Minibinder design against bacterial ribosome-recycling factor

Target, ribosome-recycling factor: MDENQIKERMQQVLELVRQDIGTIRTGRATPSLVEDIMVDAYGGVSKLRILELASITAPDPQTLIIIPWDKQVVGEIRKGIEAANTGLSPVISGEIIRINLPPMTTEDREKYVKLLHQKLESGRVMVRQARQDANHEIKKANADKTVSEDEKIRREKQVQELTDQHIEQIEQIGKAKEQELLKI

Starting binder: AREELQALFDETMRAIEVEGDLERGKRLLERYRALAERHRHESEELRDFAIQRIVKIVRALARLFNQ

The predicted pose of the binder on its target:
Amino acid sequence: MDENQIKERMQQVLELVRQDIGTIRTGRATPSLVEDIMVDAYGGVSKLRILELASITAPDPQTLIIIPWDKQVVGEIRKGIEAANTGLSPVISGEIIRINLPPMTTEDREKYVKLLHQKLESGRVMVRQARQDANHEIKKANADKTVSEDEKIRREKQVQELTDQHIEQIEQIGKAKEQELLKI
Amino acid sequence: AREELQALFDETMRAIEVEGDLERGKRLLERYRALAERHRHESEELRDFAIQRIVKIVRALARLFNQ
């Protein structure tokens, strides 16, 4: 695994971490809670994101309003939200969908912070595994005499620097999300 | 990227509305979605442009499916 492959693998971990923690509910109604939910509309011809079917607004911190541009898909959007197992309770009101978010308790908030930390740690483990795999290849190349001892040391240092950089980025991503979770 | 999205949109709508080819229309929609995703962060205007076209494609597919 060369340096560029290691960077790409670690960057893929960062993108996975960002996607994974983006699904964790905050204490405020935002379009991001539902906008990427897949809906089987128009007889299931293709799956569509709610972002593609509707305007999503949050008129107050505990309410989401979904206004489909095509009222024929109101039922399909509601079903998609229910099937996503989000814990959200969509209610059809005429041509729109209203979602009222229950207040987040202190216990719920603590639960989501623990979940956040578990997901961040999983990402850090994946970065460290990439480091271990790269160092294993470097040590093997040195033992096979295709890489000098000086070059082995240099490459191991570069891999460690990449590791530290990506761990720091995971930390920063996590701190930003944690602040969102603790915000009322 | 707008030019690529417009060209693929035109090809997709031709397959659906002129040729009546539901399966090719579905495959082209998936290609369109992938292309739009690669450019998702370039601008808000480009993102909205792509979303509007995806919706038009799906409506055309639904009309073809219901014939």

Every structure and binding outcome described here was computed, not measured.

Step 1. R59H, in the binder's third helix, was predicted to impair binding. Neither version could be placed reliably on the target, so no contacts explained the difference. The starting design remained the baseline.

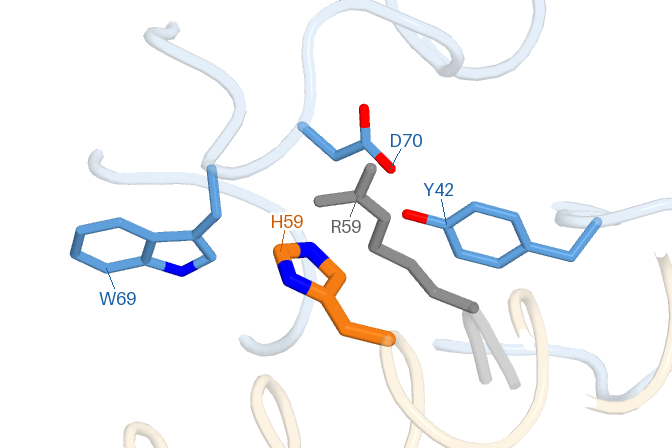
R59H near target Y42, W69 and D70, with the old side chain gray, the new one orange and target residues blue. Here and below, any dashes link polar atoms that lie close in one sampled model; the description keeps to bonds found in a majority of the models.

Step 2. K26E+R33A was disfavored by the calculation and was dropped. Both changes removed positive charge from the second helix, but the binding mode remained uncertain and offered no explanation.

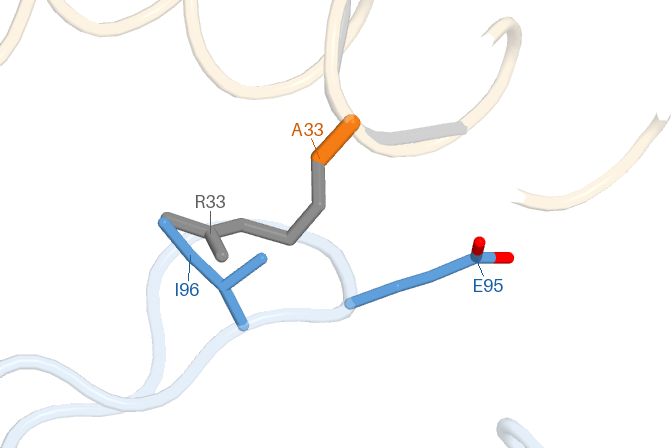
R33A near target E95 and I96, with the old binder laid onto the new pose.

Step 3. I51S was predicted to boost binding greatly and became the baseline. The binder now had a well-defined position, in which its S51, on the third helix, hydrogen-bonded to the backbone of target L51 and rested against target E52 and W69. A small side chain probably allowed a close approach that the branched isoleucine had obstructed.

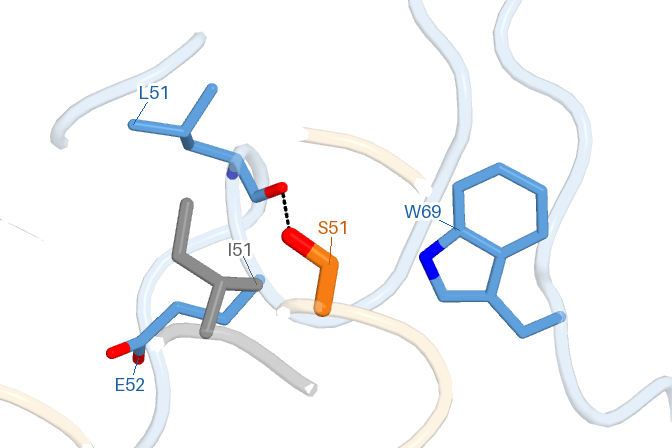
I51S with target L51, E52 and W69.

Step 4. D48H+A62F, both in the third helix, was computed to be favorable and was kept. Histidine lay against target W69, as aspartate had. At position 62, alanine had touched only target Y42, while phenylalanine also reached G43 and V45. Elsewhere, binder R40 gained a salt bridge to target D36 and binder R47 met target L51, though binder R33 came near the like-charged target R49. Wider nonpolar coverage or a neutral neighbor for the tryptophan may have helped, but the two changes were not separated.

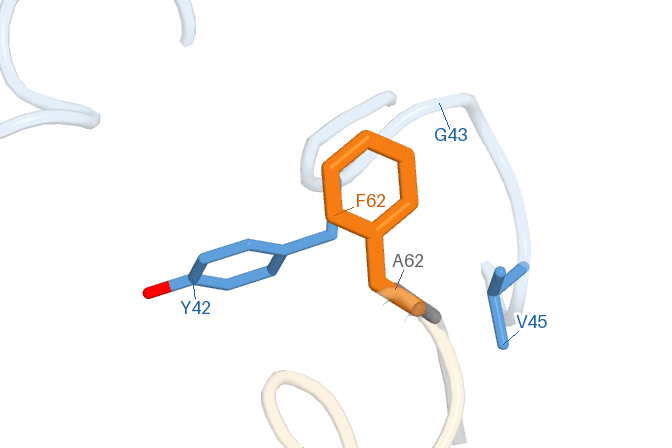
A62F with target Y42, G43 and V45.

Step 5. With L22F+V55T, predicted affinity increased, and both changes entered the baseline. In the second helix, F22 reached target V45, where leucine had made no consistent contact. In the third, V55 had sat against target L53 and W69; threonine kept W69 and hydrogen-bonded to the backbone of target E52. Binder S51 also bonded to that backbone, while binder R33 lost its hydrogen bond to target S46. Threonine adds a hydroxyl to a valine-like shape, which plausibly suited the exposed backbone, although F22 could equally have supplied the gain.

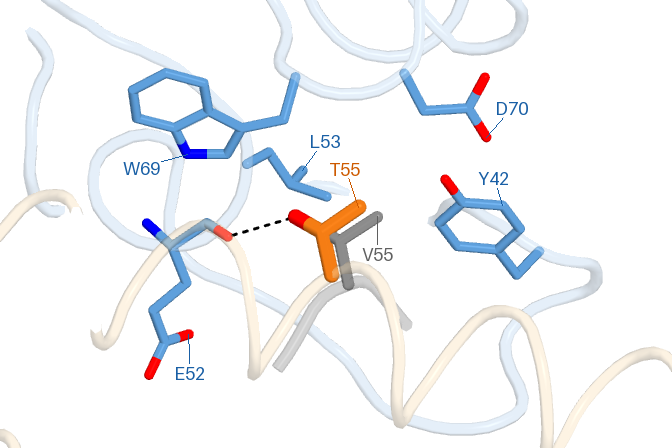
V55T with target Y42, E52, L53, W69 and D70.

Step 6. V58A was predicted to improve binding and was carried forward. This third-helix valine had contacted target Y42 and L48, and alanine retained only Y42. Binder R33 now lay against L48, and both it and binder E30 hydrogen-bonded to target S46, while binder F62 lost target V45. The smaller residue seemingly made room for the second helix to engage this target loop.

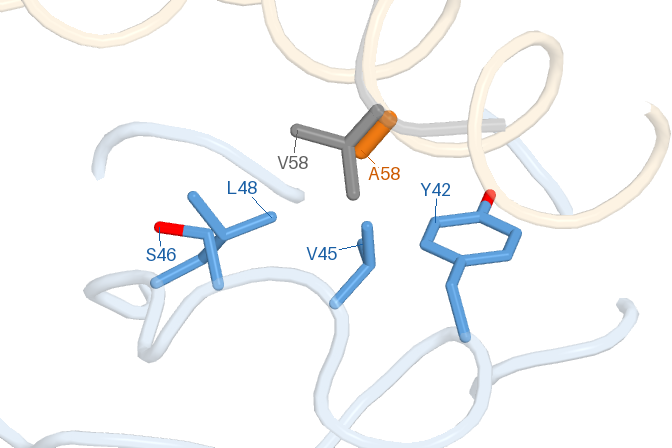
V58A with target Y42, V45, S46 and L48.

Step 7. R33H+R59N was computed to be strongly unfavorable, so the baseline stood. Binder R33 had hydrogen-bonded to target S46 and the K47 backbone, lain against L48 and formed a salt bridge with E52. The shorter histidine reached only E52. Binder N59 stayed on target Y42 but replaced the salt bridge to D70 with a hydrogen bond. Among other shifts, binder E30 lost target S46. The lost reach at position 33 was a likely cause, though this pair did not isolate it.

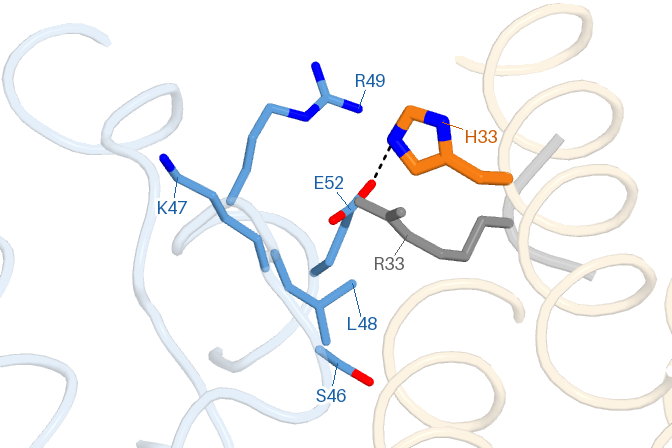
R33H with target S46, K47, L48, R49 and E52.

Step 8. H48M+Q52I left predicted affinity about the same and was not adopted. Both third-helix positions touched target W69 before and after, suggesting that its broad ring accepted polar and nonpolar neighbors alike.

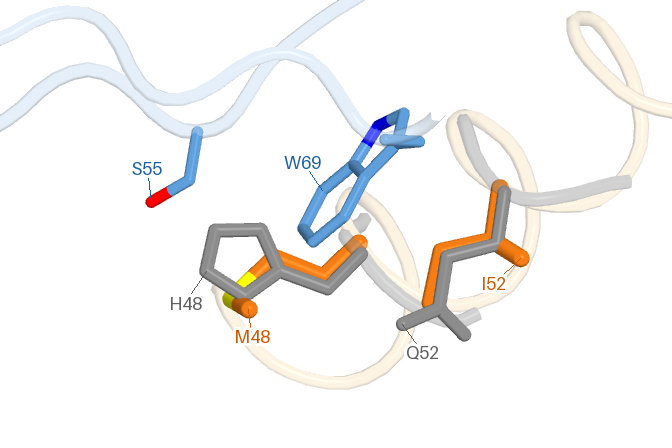
H48M+Q52I with target S55 and W69.

Step 9. H48D+A58F was predicted to diminish binding sharply and was discarded. Aspartate still touched target W69. Binder F58 extended beyond target Y42 to V45, S46 and L48, but binder E30 and R33 lost their bonds to S46, and binder F22 lost V45. The large ring probably displaced the second helix, consistent with step 6, although the restored negative charge at position 48 may have contributed.

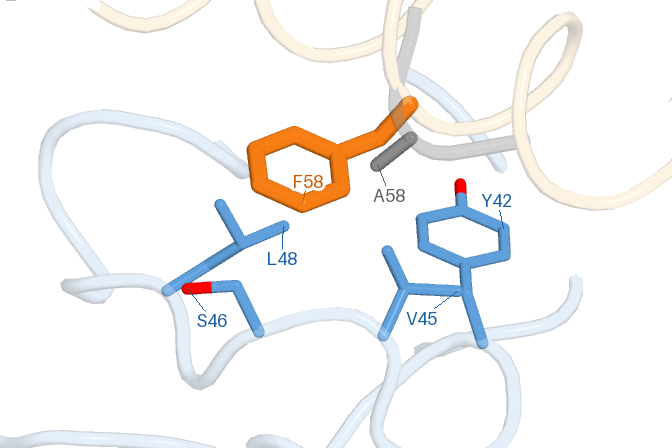
A58F with target Y42, V45, S46 and L48.

Step 10. A34R+S51G was computed to be roughly neutral, and the baseline was retained. Neither residue at binder position 34, in the second helix, contacted the target consistently. Glycine only grazed target E52 and W69, giving up serine's hydrogen bonds to W69 and the L51 and E52 backbone. Unless R34 compensated indirectly, the benefit in step 3 came more from small size than from the hydroxyl.

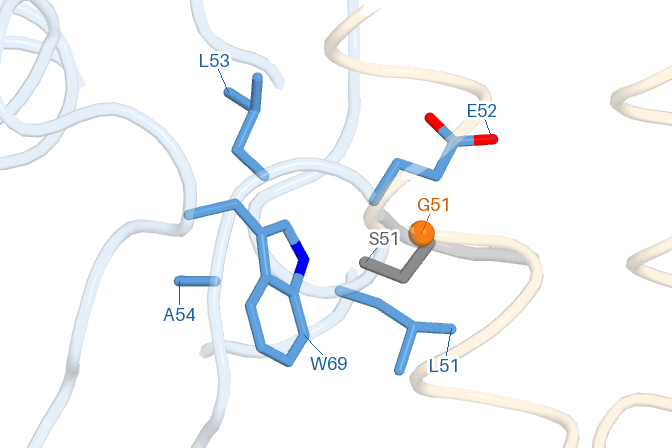
S51G with target L51, E52, L53, A54 and W69.

Step 11. R33E was heavily disfavored by the calculation and was rejected. The binder no longer had a reliable placement. Glutamate could not replace arginine as a hydrogen-bond donor to target S46 and the K47 backbone, and would be expected to repel target E52. Those losses apparently outweighed any relief of the repulsion from target R49.

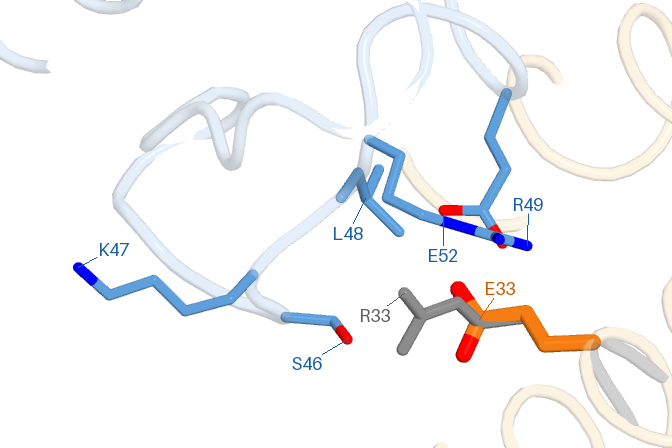
R33E laid onto the earlier design's pose, with target S46, K47, L48, R49 and E52.

Step 12. Predicted affinity hardly moved with E37D+F62M, which was set aside. Binder D37, in the second helix, preserved the salt bridge to target R49 despite being shorter. Binder M62 kept target Y42 but lost G43, and binder I54 picked up target L48. An aromatic ring at position 62 therefore seemed dispensable.

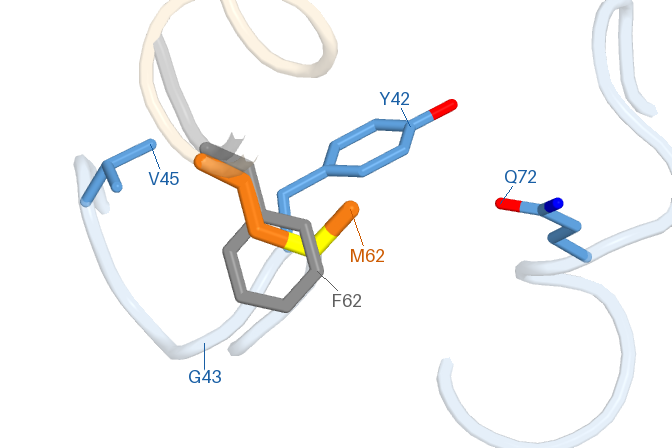
F62M with target Y42, G43, V45 and Q72.

Step 13. Q52R+R59L was neither favored nor disfavored by the calculation, and the baseline stayed. Binder R52 lay against target W69, as glutamine had. Binder L59 kept target Y42 but gave up the D70 salt bridge. That bridge thus appeared to matter little, pointing further toward R33H as the problem in step 7.

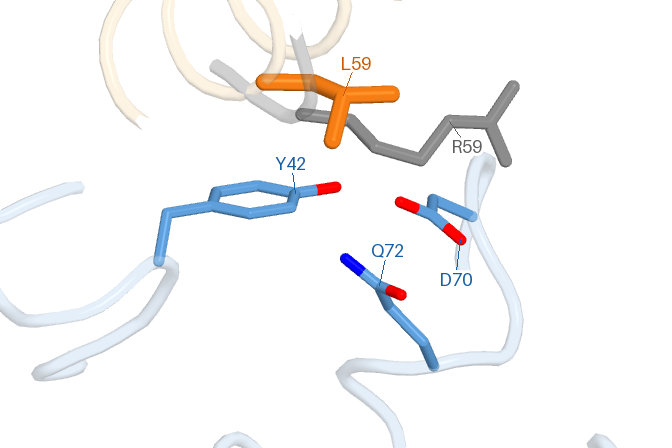
R59L with target Y42, D70 and Q72.

Step 14. R47F was predicted to have little effect on binding and was not kept. Both side chains at this third-helix position rested on target L51, and binder I54 gained contact with target L48. Arginine's nonpolar stem presumably served about as well as the ring.

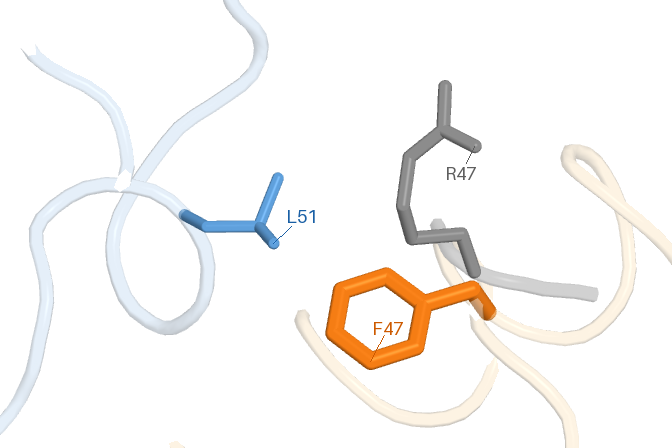
R47F with target L51.

Step 15. L61V made no clear difference to predicted affinity and was not taken up. The shorter third-helix residue still reached target V45, although binder F22 no longer did, suggesting that the F22 contact was not essential.

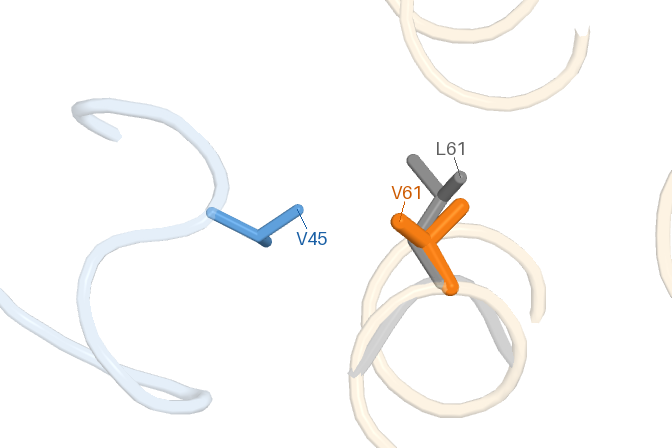
L61V with target V45.

The best design was the baseline from step 6, carrying L22F+D48H+I51S+V55T+V58A+A62F. It had a confidently modelled interface and was predicted to bind far better than the starting design.

Final binder: AREELQALFDETMRAIEVEGDFERGKRLLERYRALAERHRHESEELRHFASQRITKIARALFRLFNQ

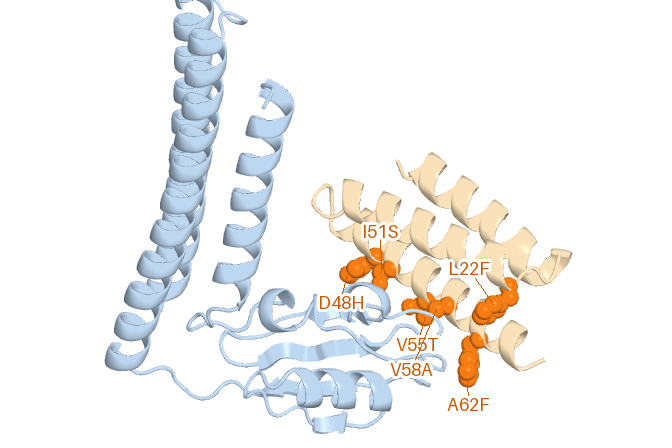
The final complex, with the target pale blue, the binder pale orange and side chains that differ from the start shown as orange spheres.

Overall, the predictions favored a binder whose second and third helices covered the target from Y42 to E52, together with W69. The clearest preferences were for small residues at binder positions 51 (serine, with glycine tolerated) and 58 (alanine), and for arginine at 33, long enough to link target S46, K47, L48 and E52. Binder T55 and E30 supplied hydrogen bonds to the target E52 backbone and S46, respectively, while an acid at binder 37 paired with target R49 and binder R40 paired with target E35 and D36.

The surrounding contacts were more permissive. Nonpolar residues at binder 22, 61 and 62 covered target Y42 and V45, and positions 47, 48, 52 and 59 each accepted a different side chain. The predictions argued against bulk at binder 51 or 58, and against an acidic, or probably a shorter, residue at 33.